Nanobody replacements against the Pcf11 CID domain

The target is the CID domain of human pre-mRNA cleavage complex 2 protein Pcf11.

Target sequence: AREDACRDYQSSLEDLTFNSKPHINMLTILAEENLPFAKEIVSLIEAQTAKAPSSEKLPVMYLMDSIVKNVGREYLTAFTKNLVATFICVFEKVDENTRKSLFKLRSTWDEIFPLKKLYALDVRVNSLD

Starting nanobody, numbered sequentially rather than by an antibody scheme: EVQLVESGGGLVQAGGSLRLSCAASGFTVSKYIMGWYRQAPGKQRVVVASIRNGGSTYYPDSVKGRFTISRDNAKNTVYLQMNSLKPEDTAVYYCAKWVDYGSARNHWGQGTQVTVSS

The predicted pose of the binder on its target:
């Protein structure tokens, strides 16, 4: 059951290649339904941000955003752990227009993630931009 | 303007029931995924029920079998039936529509307090 759920999630996650509201919503719904496996699903999403081509990284970041805002719970805790590393890995590898989208996305997080994590993230982003 | 007004909370003994209501204006509830969330003091606001466009529902294990989300599209209203209440269900309860990716947090109402005494 766990292995099947994670395999199915990963397969659909790898097909998320552009900003598709229906696809991101479906993956968020699946994350909600698989809440007991939150750590595993977070690991899959974080790995996808790293391995996806640069043009396909933003949709995966939007998926993380959708999950933390709509589901929260164990997902919020798990994504928070590597938030800075994940964001920076994506930020370093994407074009200028995508960086603008990431700044806008960050601007929506003040009441979502802990402020000390966001401060650390902002310091790292400022050093690279 | 999007508005969500929660009602139906109160003080209830453990084992009791409450029915919460969420009157929505400014949008059509049937077009969105709607959810009930709760927040205990010092904790994050967390989902306890959601209802999808097609009517399918989700519940975390902590409330599954005890809570039922439903909607009345004619009244543009979402409900949460809470049965077999436990002291750990004590929280302020909020309804909200699902947030689109990349958007600022949606509107929250005042919430409705549910207090379950032992």

All structures and binding changes here come from a model's predictions for each variant, not from measurements.

1. Q: What do W98Y and S103G, both in the binder's CDR3, do to the starting design? A: The variant is predicted to bind far more weakly. Originally, W98 rests against target T28, I29 and N70, while the S103 backbone hydrogen-bonds to target K69. The variant cannot be placed reliably, so its contacts offer no explanation.

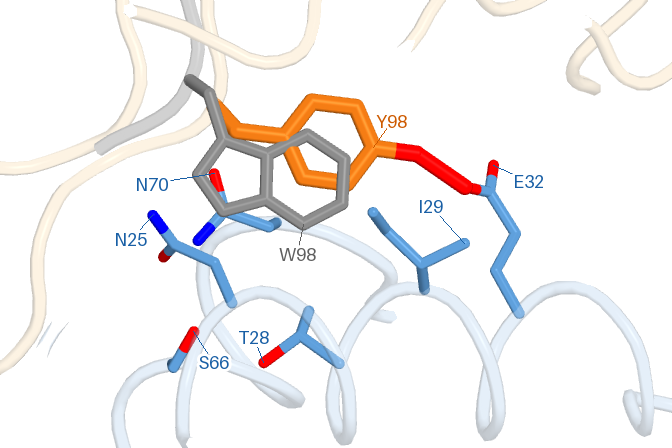
W98Y near target T28, I29 and N70, with the old side chain gray, the new one orange and target residues blue. Each close-up shows one of several predicted models, with close polar atoms joined by dashes; some don't hold up in repeat predictions, and the text doesn't count them.

2. Q: How does R52N in CDR2 fare alongside W98K? A: It underperforms badly in silico, and its position on the target is uncertain. The pair removes both the charge that pairs with target E32 and E33 and the ring covering target T28 and I29. Either loss could matter.

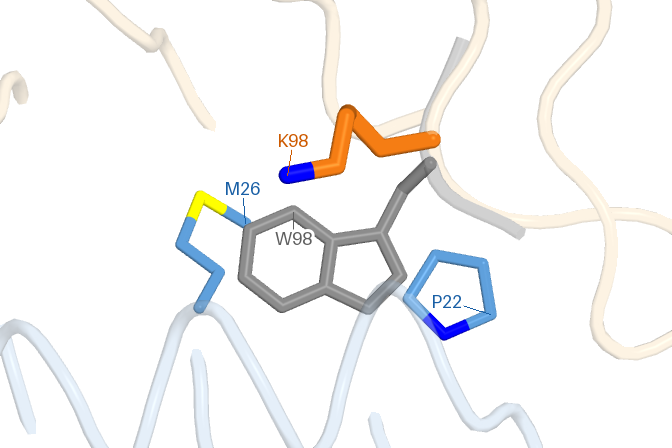
W98K near target P22 and M26, with the old binder laid onto the new pose.

3. Q: What about R52L alone? A: Predicted binding is weaker. Leucine keeps arginine's contact with target I29 but cannot form its salt bridges to target E32 and E33. Nonpolar contact alone apparently does not repay that loss.

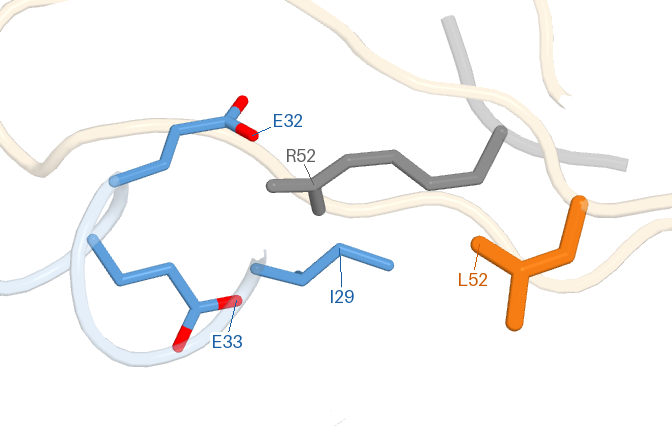
R52L beside target I29, E32 and E33.

4. Q: And R52L with A104G in CDR3? A: This also underperforms the starting design in silico. Alanine only grazes target T108, whereas glycine makes a backbone hydrogen bond to target K69. The binder's salt bridges from position 52 are again missing, which may outweigh the new bond.

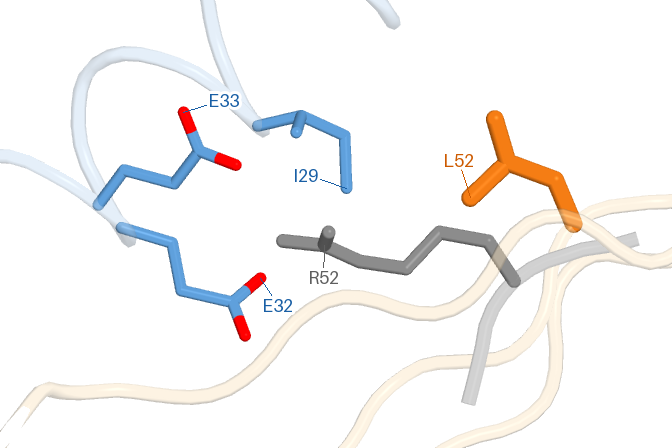
R52L in the double replacement, with target I29, E32 and E33.

5. Q: What follows from Y58R in CDR2 and Y101F in CDR3? A: The design is expected to bind more weakly. Arginine still lies against target E32 and E33 but loses tyrosine's hydrogen bond to the E32 backbone. Phenylalanine preserves the contacts with target N19, K21, I24 and Y62. That hints at Y58R as the cause, though neither replacement is isolated.

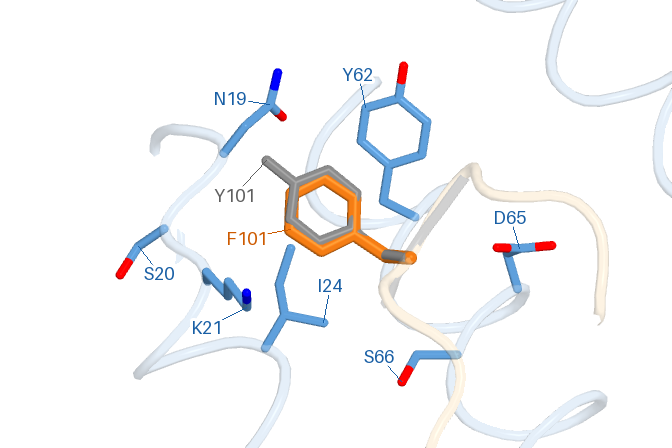
Y101F among target N19, K21, I24 and Y62.

6. Q: How does W98Y do by itself? A: It underperforms in silico, though less severely than with S103G. Tyrosine gains a hydrogen bond to target E32 but no longer reaches target I29, and binder R52 loses its salt bridges. The smaller ring seems to cover this helical surface less well.

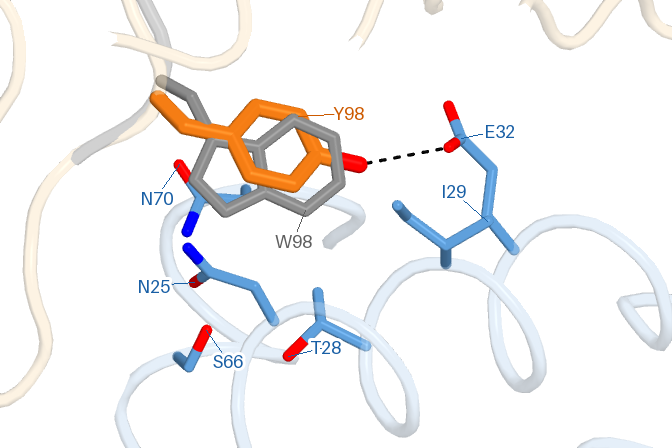
W98Y with target T28, I29, E32 and N70.

7. Q: What does S50K in CDR2 do? A: The variant is predicted to bind more tightly and becomes the incumbent, the design on which further replacements are made. Serine's hydrogen bond to target E32 becomes a lysine salt bridge. Binder R52 gives up its own bridge to that glutamate, so lysine may be the better placed partner.

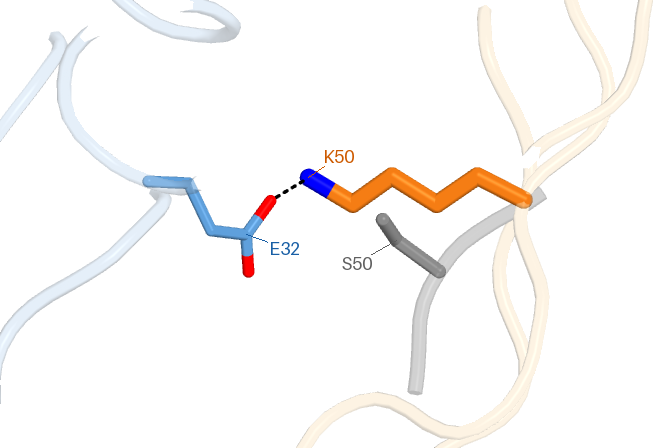
S50K beside target E32.

8. Q: With K50 in place, what comes of V99A and A104D in CDR3? A: Modelled binding weakens. A99 keeps the backbone hydrogen bond to target N70 but loses valine's contact with target K69. D104, like the alanine before it, only brushes target K69 and T108, so its charge appears to earn little.

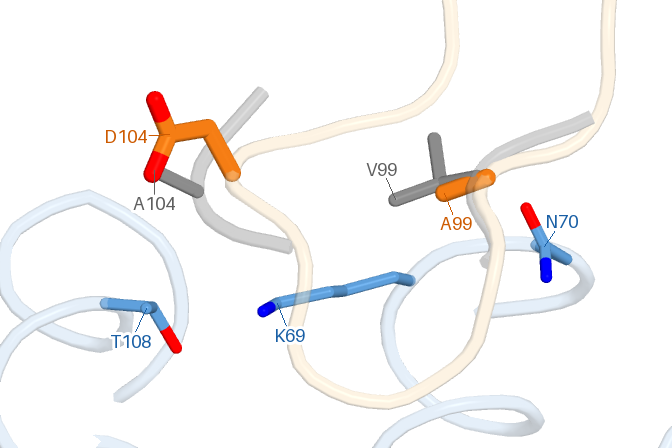
V99A and A104D near target K69, N70 and T108.

9. Q: How do K50H and W98S compare with the incumbent? A: They underperform it by a wide margin in silico. The incumbent's K50 pairs with target E32, and its W98 spans target N25, T28, I29 and N70. A mostly neutral histidine and a small serine are unlikely to fill those roles, but no dependable pose emerges to confirm this.

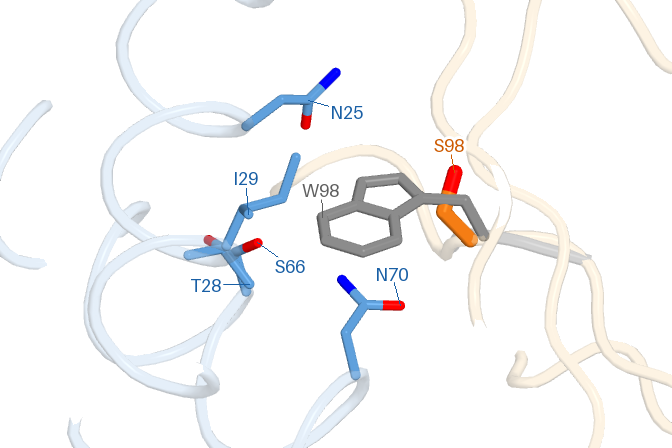
W98S with target N25, T28, I29 and N70.

10. Q: What is the effect of N106R in CDR3? A: It is predicted to bind more weakly. Asparagine has no stable partner, while arginine hydrogen-bonds to target N70, and binder R105 gains a salt bridge to target E111. Binder Y101 loses touch with target N19, but the contacts do not readily explain the result.

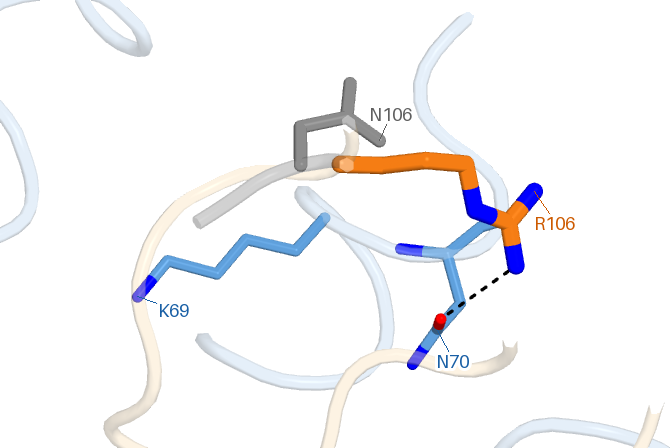
N106R near target K69 and N70.

11. Q: What about the neighboring replacements R105K and N106P? A: In silico, the pair underperforms. Neither old residue holds a steady contact. Now lysine forms a salt bridge with target E111 and proline meets target K69, which binder V99 releases. Proline might strain the loop, though the cause is unresolved.

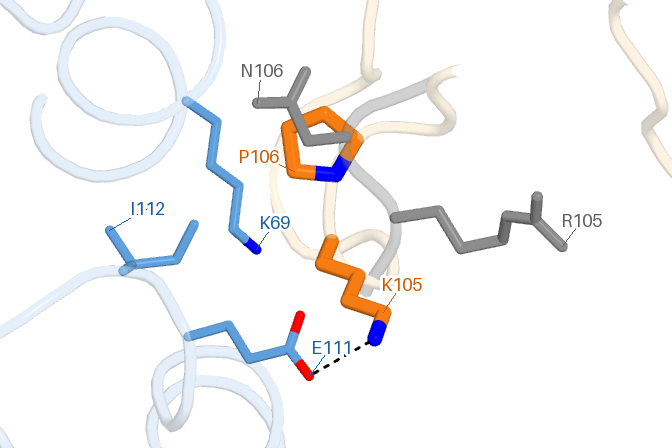
R105K and N106P with target K69, E111 and I112.

12. Q: How does K50W fare together with N106R? A: It outperforms the incumbent in silico, and both replacements carry forward. Tryptophan trades the salt bridge for packing against target I29 and E32, and R106 hydrogen-bonds to target N70. Since N106R alone underperforms, the gain probably comes from W50, whose broad ring can cover the isoleucine and the glutamate's nonpolar stem.

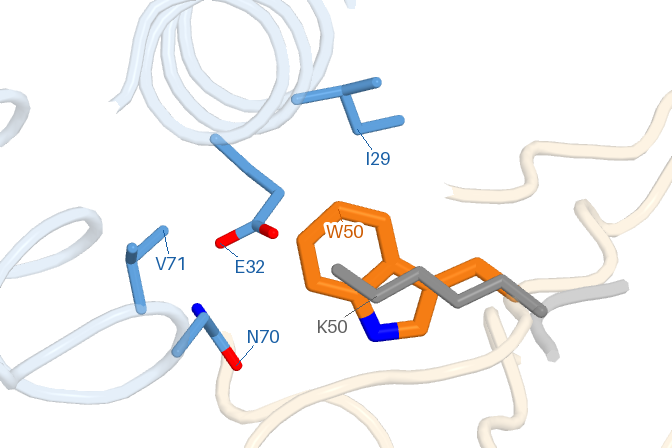
K50W among target I29, E32, N70 and V71.

13. Q: What happens on adding Y58H and S103G? A: The design is predicted to bind slightly more tightly and becomes the incumbent. Tyrosine lies against target I29, E32 and E33, while the smaller, polar histidine stays on I29 and hydrogen-bonds to both glutamates. G103 retains the backbone bond to target K69. The new bonds are a plausible cause, but the two effects are not separated.

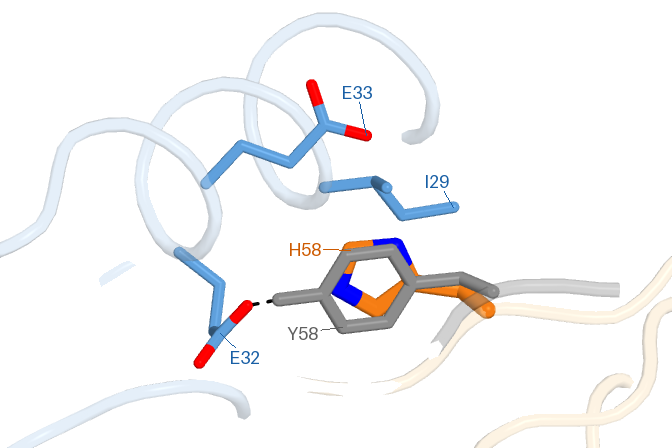
Y58H beside target I29, E32 and E33.

14. Q: What do W98L and G102F do within CDR3? A: Predicted binding becomes much weaker. Leucine loses tryptophan's hydrogen bond to target N25 and its coverage of target T28 and I29. F102 reaches target K21 and Y62, but glycine's backbone bond to target D65 disappears. Either change could disturb the loop's fit.

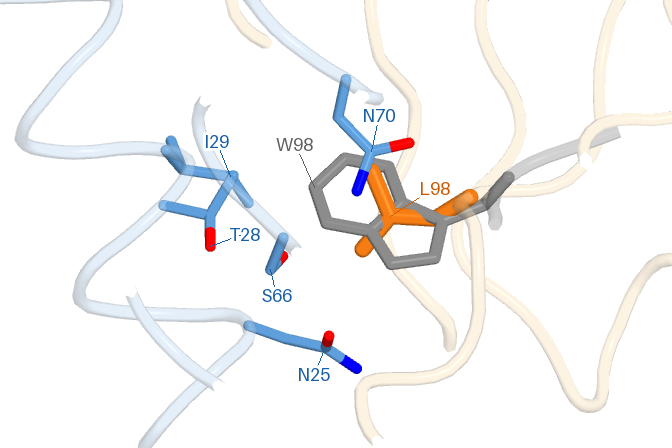
W98L with target N25, T28, I29 and N70.

15. Q: How does W98Y alone fare in this incumbent? A: It underperforms sharply in silico. Tyrosine hydrogen-bonds to target N25, T28 and S66, yet once more loses target I29. This suggests that extra polar bonds cannot substitute for tryptophan's broad nonpolar face.

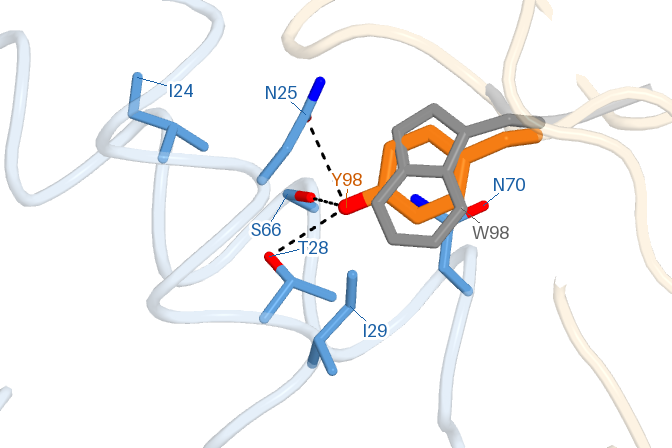
W98Y among target N25, T28, I29, S66 and N70.

16. Q: What results from H58Y combined with V99A? A: The variant is expected to bind more weakly. The restored tyrosine touches target E33 but lacks histidine's hydrogen bonds to the glutamates. Alanine here keeps valine's contacts with target K69 and N70. The lost bonds may matter, although a cost from the smaller side chain at 99 cannot be excluded.

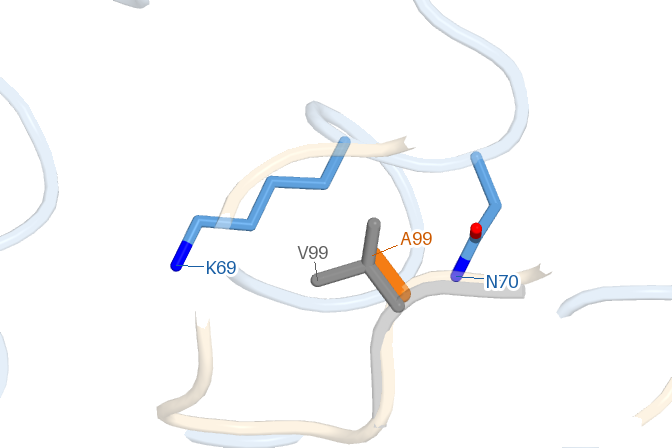
V99A beside target K69 and N70.

17. Q: What about W50S with A104G? A: This pair underperforms greatly in silico. Tryptophan covers target I29, E32 and N70, whereas serine scarcely reaches E32. Binder position 104 makes only glancing contact either way. Lost packing at 50 is the likelier explanation, though it is not tested alone.

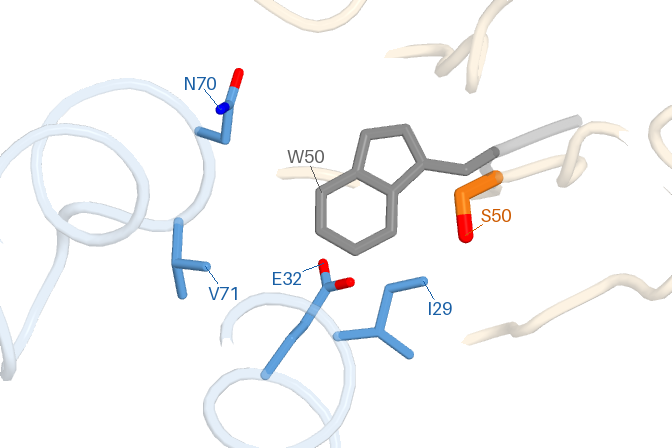
W50S with target I29, E32, N70 and V71.

The best design overall comes from trial 13. It carries S50W, Y58H, S103G and N106R, has a confidently modelled interface, and is predicted to bind far more tightly than the start.

Final sequence: EVQLVESGGGLVQAGGSLRLSCAASGFTVSKYIMGWYRQAPGKQRVVVAWIRNGGSTHYPDSVKGRFTISRDNAKNTVYLQMNSLKPEDTAVYYCAKWVDYGGARRHWGQGTQVTVSS

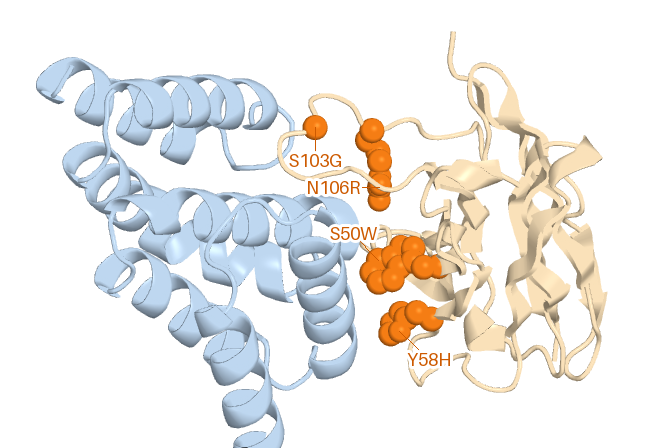
The final complex, with the target pale blue, the binder pale orange and side chains that differ from the start as orange spheres.

The predictions favor tryptophans at binder positions 50 and 98, together covering the target's helical surface at N25, T28, I29, E32 and N70. Beside them, they lean toward a hydrogen-bonding histidine at 58, facing target E32 and E33, and prefer arginine to leucine at 52 in the starting design. The favored CDR3 keeps V99 against target K69, an acidic D100 paired with target K21, and an aromatic residue at 101 against target I24 and Y62, with backbone bonds to target D65, K69 and N70. Binder G103 and R106 are carried along without evidence that either helps alone.

Above all, the predictions argue against replacing W98, since every variant that does so underperforms. They also caution against shrinking binder positions 50 or 99, although that evidence comes from paired replacements, and against assuming that an added hydrogen bond or salt bridge makes a better design.